The starting design is an 85-residue minibinder that lays its first strand along a strand of the target, a glyoxalase-like domain-containing protein from Actinomycetes. Backbone hydrogen bonds join the two, while two more binder strands and a helix cover nearby aromatic side chains and loops. Nothing here was measured: all structures and effects on binding are computed.

Target sequence: MRSRRSGMWWGTAIEAPDPSALARFYSELLDWPIGHEEPGTAILAPAPEGPYFVFQQADGFRPPVWPPVEGEQRPMVHFDFQVGDLDEAVAEALALGATLASHQPQDNVRVLLDPAGHPFCLCYDGDDLP

Starting binder sequence: NRDNILRIRLHERFFDEDGQLYYFIVDMDVDRDERRFYLRSLILYRGDYPTGELPMDVDLTKPTDESLDQRREFFAFHNELQFLR

Structure prediction before any mutation:
Amino acid sequence: MRSRRSGMWWGTAIEAPDPSALARFYSELLDWPIGHEEPGTAILAPAPEGPYFVFQQADGFRPPVWPPVEGEQRPMVHFDFQVGDLDEAVAEALALGATLASHQPQDNVRVLLDPAGHPFCLCYDGDDLP
Amino acid sequence: NRDNILRIRLHERFFDEDGQLYYFIVDMDVDRDERRFYLRSLILYRGDYPTGELPMDVDLTKPTDESLDQRREFFAFHNELQFLR
């Protein structure tokens, strides 16, 4: 039998205190649909075959710490999104509830924290995109 | 089309049942208009990035019967560990 159950499905899990709220943040930022919602779980699906980004409620959630600090939870997942206009993309993310990270090591990258405190990056690559 | 293509790199650390760290890097393009994604690169380190070992010598982004089978096994392995937490 050939189906998606034969190992082509994949996704990643992202912990949050309010997974539906975090899924909506990325859904609005990226214009991706929420494919599934239930108590404690939300799934963001950019395409029908995946990948799936599964947001799961975590009891006692503590945001990761970046840059890494000994004894603190390091980031386990982060995204880099390539954008055409860095200032506009940052403004959009902030309006949706992201915040700027205090450490910014590169001029054409902005490190932000999503509403649950996970770091992600917006990356400007000029007009090189196809 | 630049405006409808979102280029993404996903970075992910995960542990297997024995506590071995893996680091997963996926480069993908998502076409917002067509609702399709395209895998550009798939890299797995055993250990942390960038010092871990590359346990595979097969290009998992190229569509051969062998690479497709290895890709299925890799994603099944990843999904099992990600969703057992």

Residues belong to the binder unless marked as the target's. Each design is built from and compared with the working design, the best one up to that point.

## Design 1

Q: E12, on the first strand, hydrogen-bonds to target T12 and rests against target V77. What does E12->Y do?

A: The predicted effect is strongly negative. The binder can no longer be placed reliably, perhaps because the ring does not fit beside the paired strands.

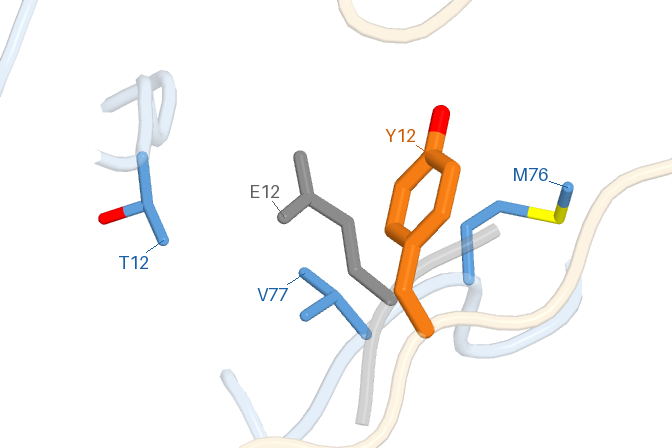
E12->Y near target T12, M76 and V77, with the old side chain gray, the new one orange and target residues blue. These views use one predicted model apiece and draw its polar contacts as dashes; some don't hold up in repeat predictions, and the text doesn't count them.

## Design 2

Q: On the second strand, V30 touches target W32 and P46, while loop residue D48 forms a salt bridge with target R74. How do V30->Y and D48->E fare together?

A: They are expected to enhance affinity, and both enter the working design. Y30 keeps valine's contacts and hydrogen-bonds to the backbone of target P46; E48 has no stable partner here. F37 gains contacts, while R2 and L6 lose some. Tyrosine plausibly suits this mix of nonpolar surface and exposed backbone, but neither substitution is tested alone.

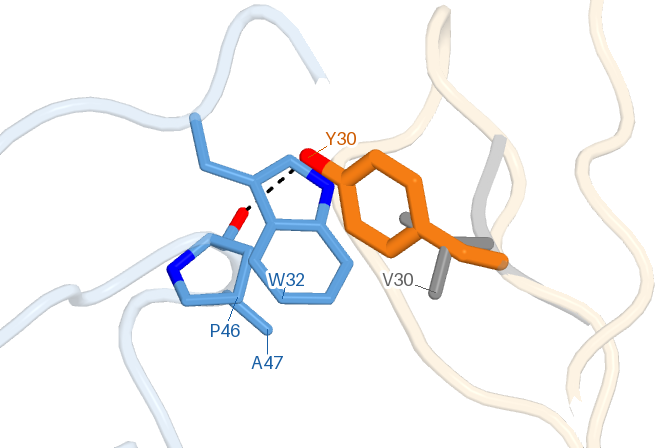
V30->Y beside target W32, P46 and A47.

## Design 3

Q: V26, on the second strand, now lies against target W9. What follows from V26->I?

A: The calculation favors it, and it is carried forward. I26 makes no consistent target contact in this model, so the contacts leave the gain unexplained.

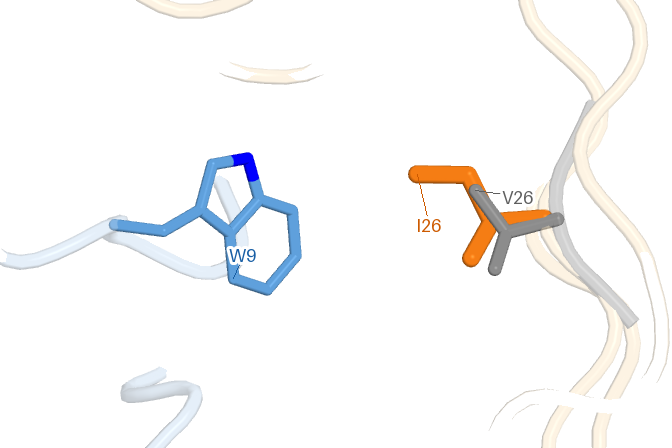
V26->I near target W9.

## Design 4

Q: Helix residue D69 has no regular partner on the target. Does reversing its charge with D69->R matter?

A: The reversal is computed to be unfavorable. R69 also lacks a partner, although binder H78 gains a hydrogen bond to target G11. Longer-range repulsion from target arginines is one possible cause.

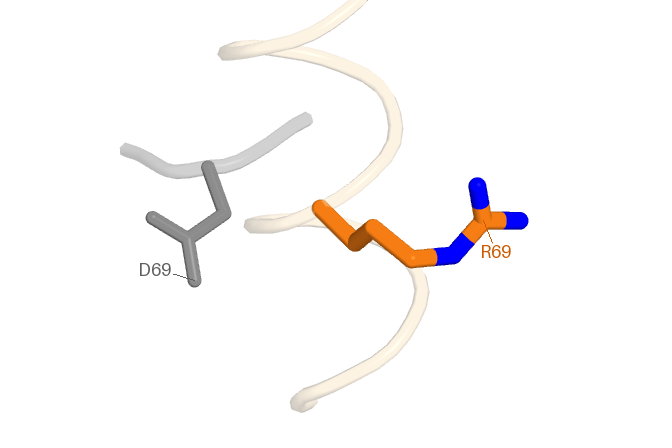
D69->R, with no target residue close enough to draw.

## Design 5

Q: R36, on the third strand, only grazes target A47. What about R36->K?

A: This is expected to reduce affinity. Lysine keeps both the charge and the glancing contact, so the interface offers no clear reason.

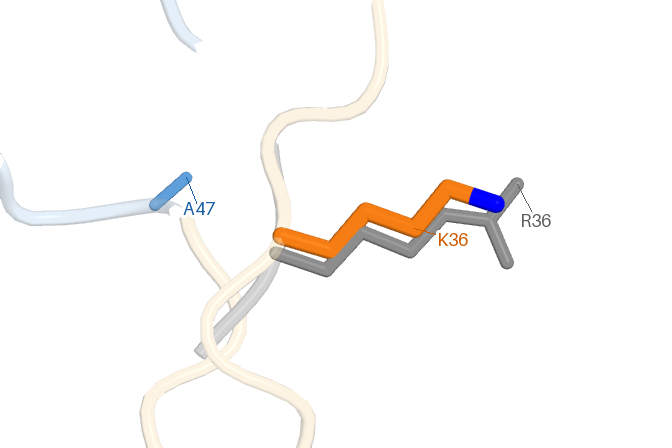
R36->K beside target A47.

## Design 6

Q: On the first strand, L6 touches target F81 and E12 hydrogen-bonds to target T12. What happens with L6->W and E12->A?

A: The pair is heavily disfavored by the calculation. The binder shifts, W6 meets target L30 and Q82 instead, and A12 only brushes target M76 and V77. Added bulk, the missing glutamate or both could be responsible.

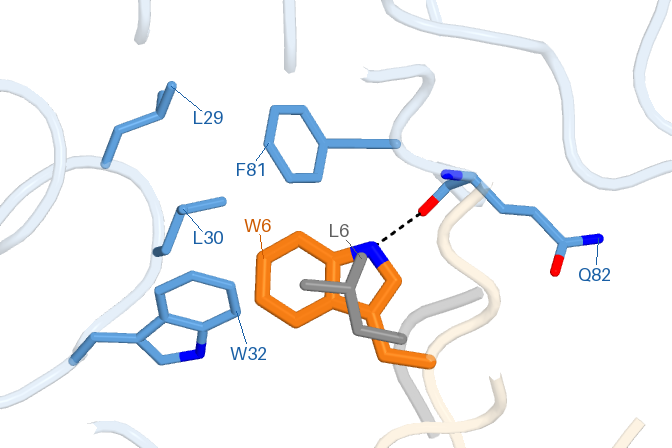
L6->W among target L30, W32, F81 and Q82.

## Design 7

Q: From the third strand, R35 hydrogen-bonds to the backbone of target A45 and P46 and leans on target P48. How does R35->K compare?

A: Its predicted effect is negative. Lysine skims the loop without those bonds. Arginine's branched tip can donate to several carbonyls at once, which probably matters more here than charge alone.

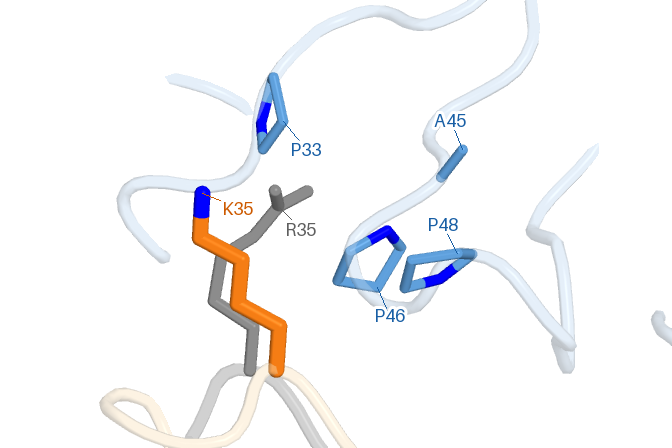
R35->K beside target A45, P46 and P48.

## Design 8

Q: L10, midway along the first strand, contacts target T12 and F79. What does L10->I change?

A: The computed effect is roughly neutral, and L10 stays. I10 keeps target F79 and trades target T12 for F53, suggesting that this aromatic patch accepts either aliphatic shape.

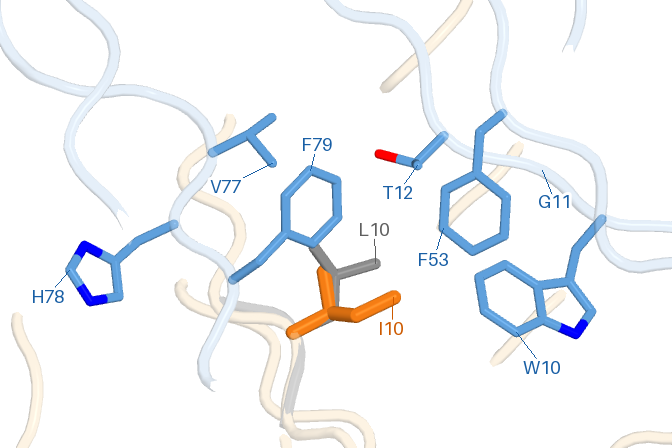
L10->I among target W10, T12, F53 and F79.

## Design 9

Q: Near opposite ends of the first strand, L6 meets target F81 and F15 meets target M76. How do L6->F and F15->Y perform?

A: Together they are computed to be unfavorable. Yet F6 adds target L30 and W32, Y15 retains target M76, and the helix gains hydrogen bonds to target G11. More contacts need not mean a better fit, and neither substitution can be singled out.

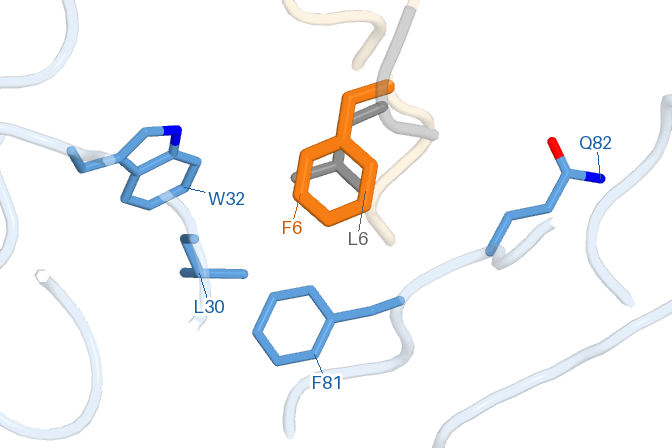
L6->F near target L30, W32 and F81.

## Design 10

Q: Loop residue R2 hydrogen-bonds to target Q82 and pairs with target D125; first-strand I8 sits against target W32 and F81. What comes of R2->L with I8->V?

A: The combination is expected to reduce affinity. L2 loses the polar contacts, V8 keeps both aromatic neighbors, and L6 picks up target W32. The cost may lie in the lost salt bridge, looser packing by valine, or both.

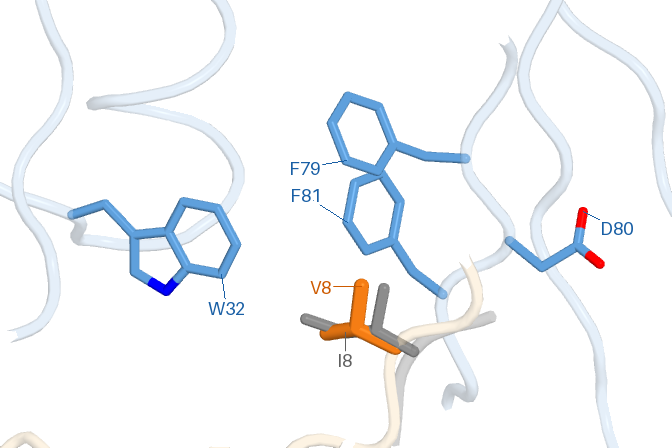
I8->V near target W32, F79 and F81.

## Design 11

Q: The terminal residue R85 makes faint contact with target A13. What is the effect of R85->K?

A: The calculation disfavors it. K85 finds no lasting partner and binder Q82 leaves target T12, although F83 gains contacts nearby. Arginine may hold this end in a better position.

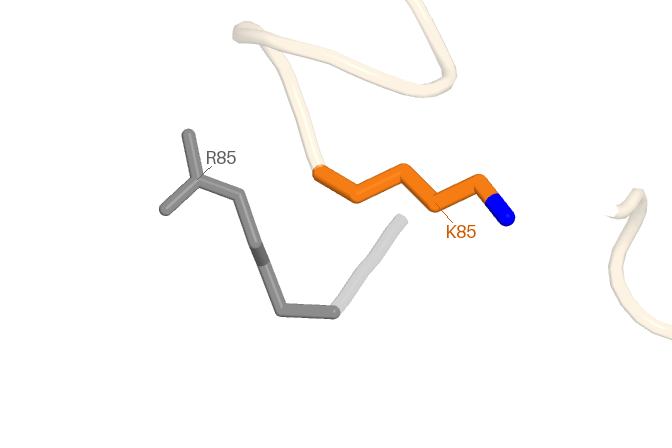
R85->K, with the old binder laid onto the new pose and no target residue close enough to draw.

## Design 12

Q: First-strand R13 pairs its backbone with target M76 and hydrogen-bonds to the backbone of target P75, but lies near the like-charged target R74. How does R13->F fare?

A: The predicted effect is negative. F13 keeps the backbone pairing and reaches target W66, but the bond to target P75 disappears. H11 loses its bond to target D80, and F15 moves off target M76, suggesting that the ring disturbs its neighbors.

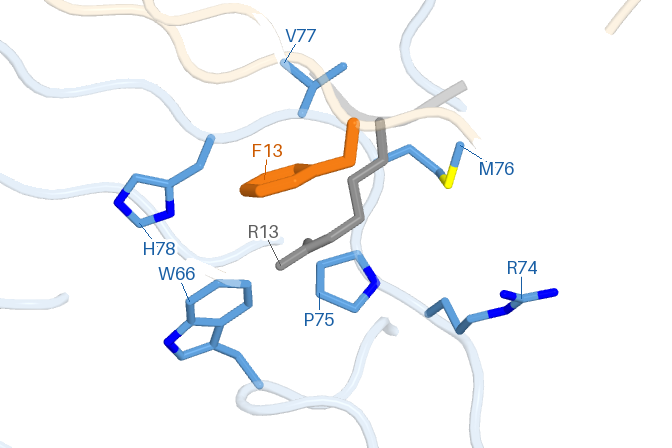
R13->F among target W66, R74, P75 and M76.

## Design 13

Q: Helix residue F75 rests on target W9. What does F75->W bring?

A: It is computed to be unfavorable. W75 contacts target W10 instead, and the larger ring may fit this loop less comfortably.

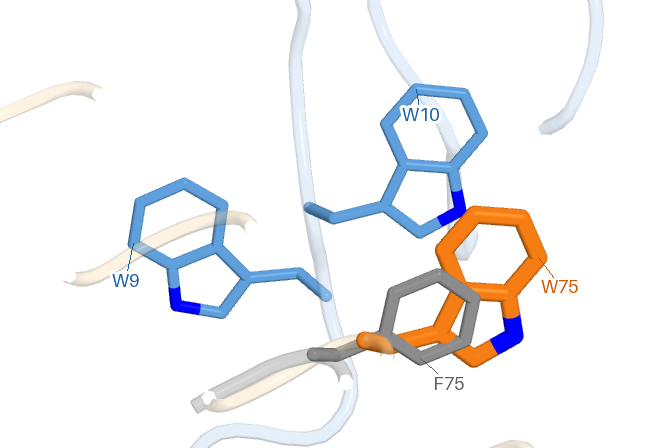
F75->W beside target W9 and W10.

## Design 14

Q: E12 still hydrogen-bonds to target T12. What happens with E12->R?

A: This substitution is expected to reduce affinity. R12 lies against target V77, the binder shifts, and binder Q82 loses target T12. Designs with tyrosine, alanine or arginine here all unsettle the pose, so glutamate may help position the strand.

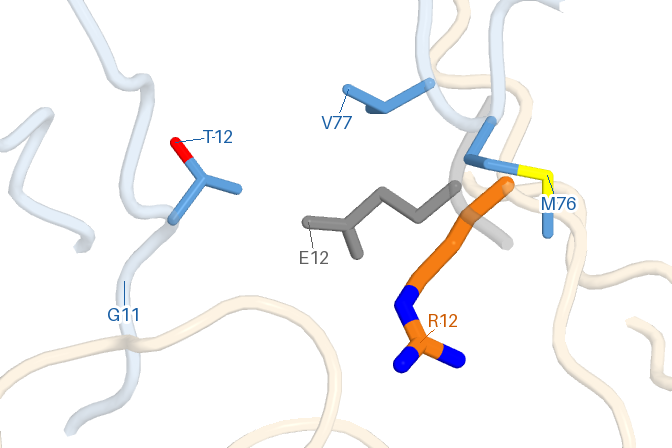
E12->R near target T12, M76 and V77.

## Design 15

Q: In the working design, helix residue R72 has no consistent target contact. How does R72->D turn out?

A: The predicted effect is positive, and D72 joins the working design. It only grazes target M8, but A76 now settles against that methionine and R13 against target R74. E12 and binder Q82 lose their contacts with target T12, so those appear dispensable. Negative charge may suit the target's arginine-rich N-terminus.

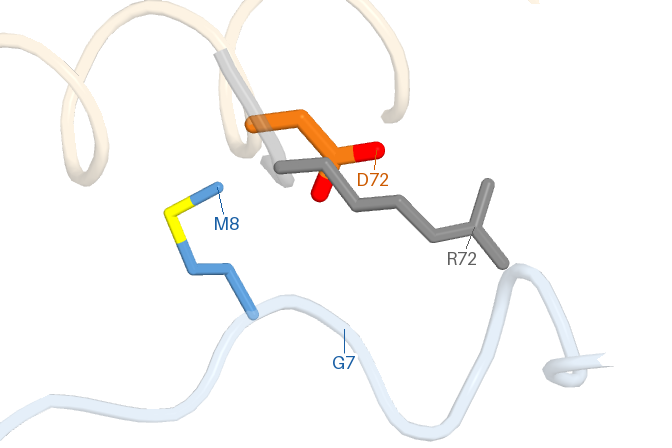
R72->D near target G7 and M8.

## Design 16

Q: R13 now touches target R74 and M76 and still bonds to target P75. What does R13->V do?

A: Predicted affinity is about unchanged, so R13 remains. Valine keeps the packing and backbone pairing. Losing the hydrogen bond to target P75 may be offset by relief of charge repulsion, without the bulk of phenylalanine.

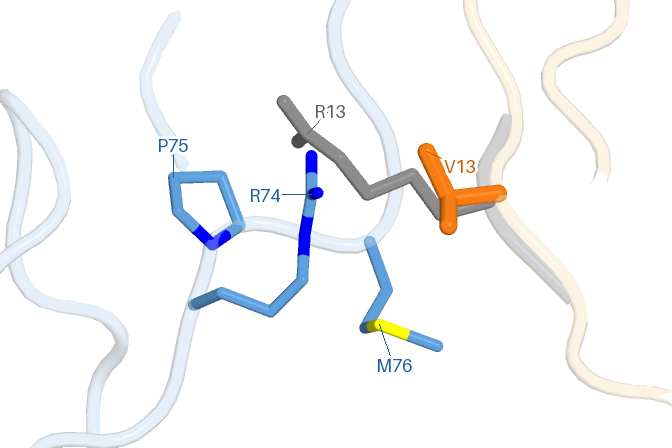
R13->V beside target R74, P75 and M76.

## What the target wants

The best design carries V26->I, V30->Y, D48->E and R72->D. The calculation strongly favors it over the start and models its interface with confidence.

Final binder sequence: NRDNILRIRLHERFFDEDGQLYYFIIDMDYDRDERRFYLRSLILYRGEYPTGELPMDVDLTKPTDESLDQRDEFFAFHNELQFLR

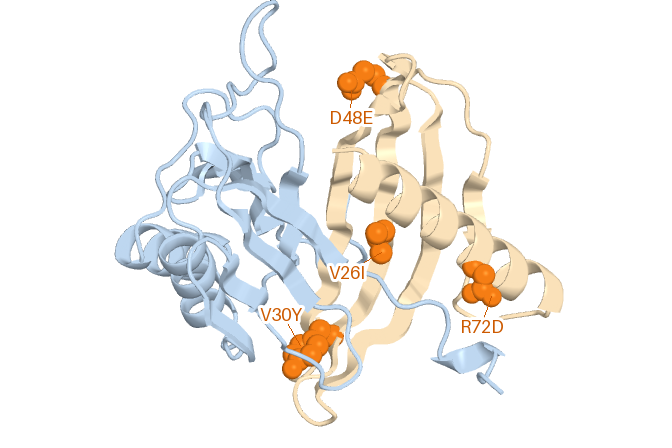
The final complex, with the target pale blue, the binder pale orange and side chains that differ from the start as orange spheres.

The predictions favor a strand whose residues 7, 9, 11 and 13 pair with the backbone of target Q82, D80, H78 and M76. Aliphatic side chains at 6, 8 and 10 cover target W32, F79 and F81, with leucine or isoleucine acceptable at 10. Glutamate is preferred at 12, while 13 takes arginine or valine.

Beside that strand, the favored design places I26 against target W10 and uses Y30 and R35 to hydrogen-bond to the backbone around target P46. Its helix sets F75 against target M8 and W10 and carries aspartates at 69 and 72, with D69 forming a salt bridge to target R4 in the final model.

The predictions argue against aromatic rings at 12 or 13, tryptophan at 75, arginine at 12, 69 or 72, and lysine in place of arginine at 35, 36 or 85. Aromatics at 6 also look doubtful, though they appear only alongside other substitutions.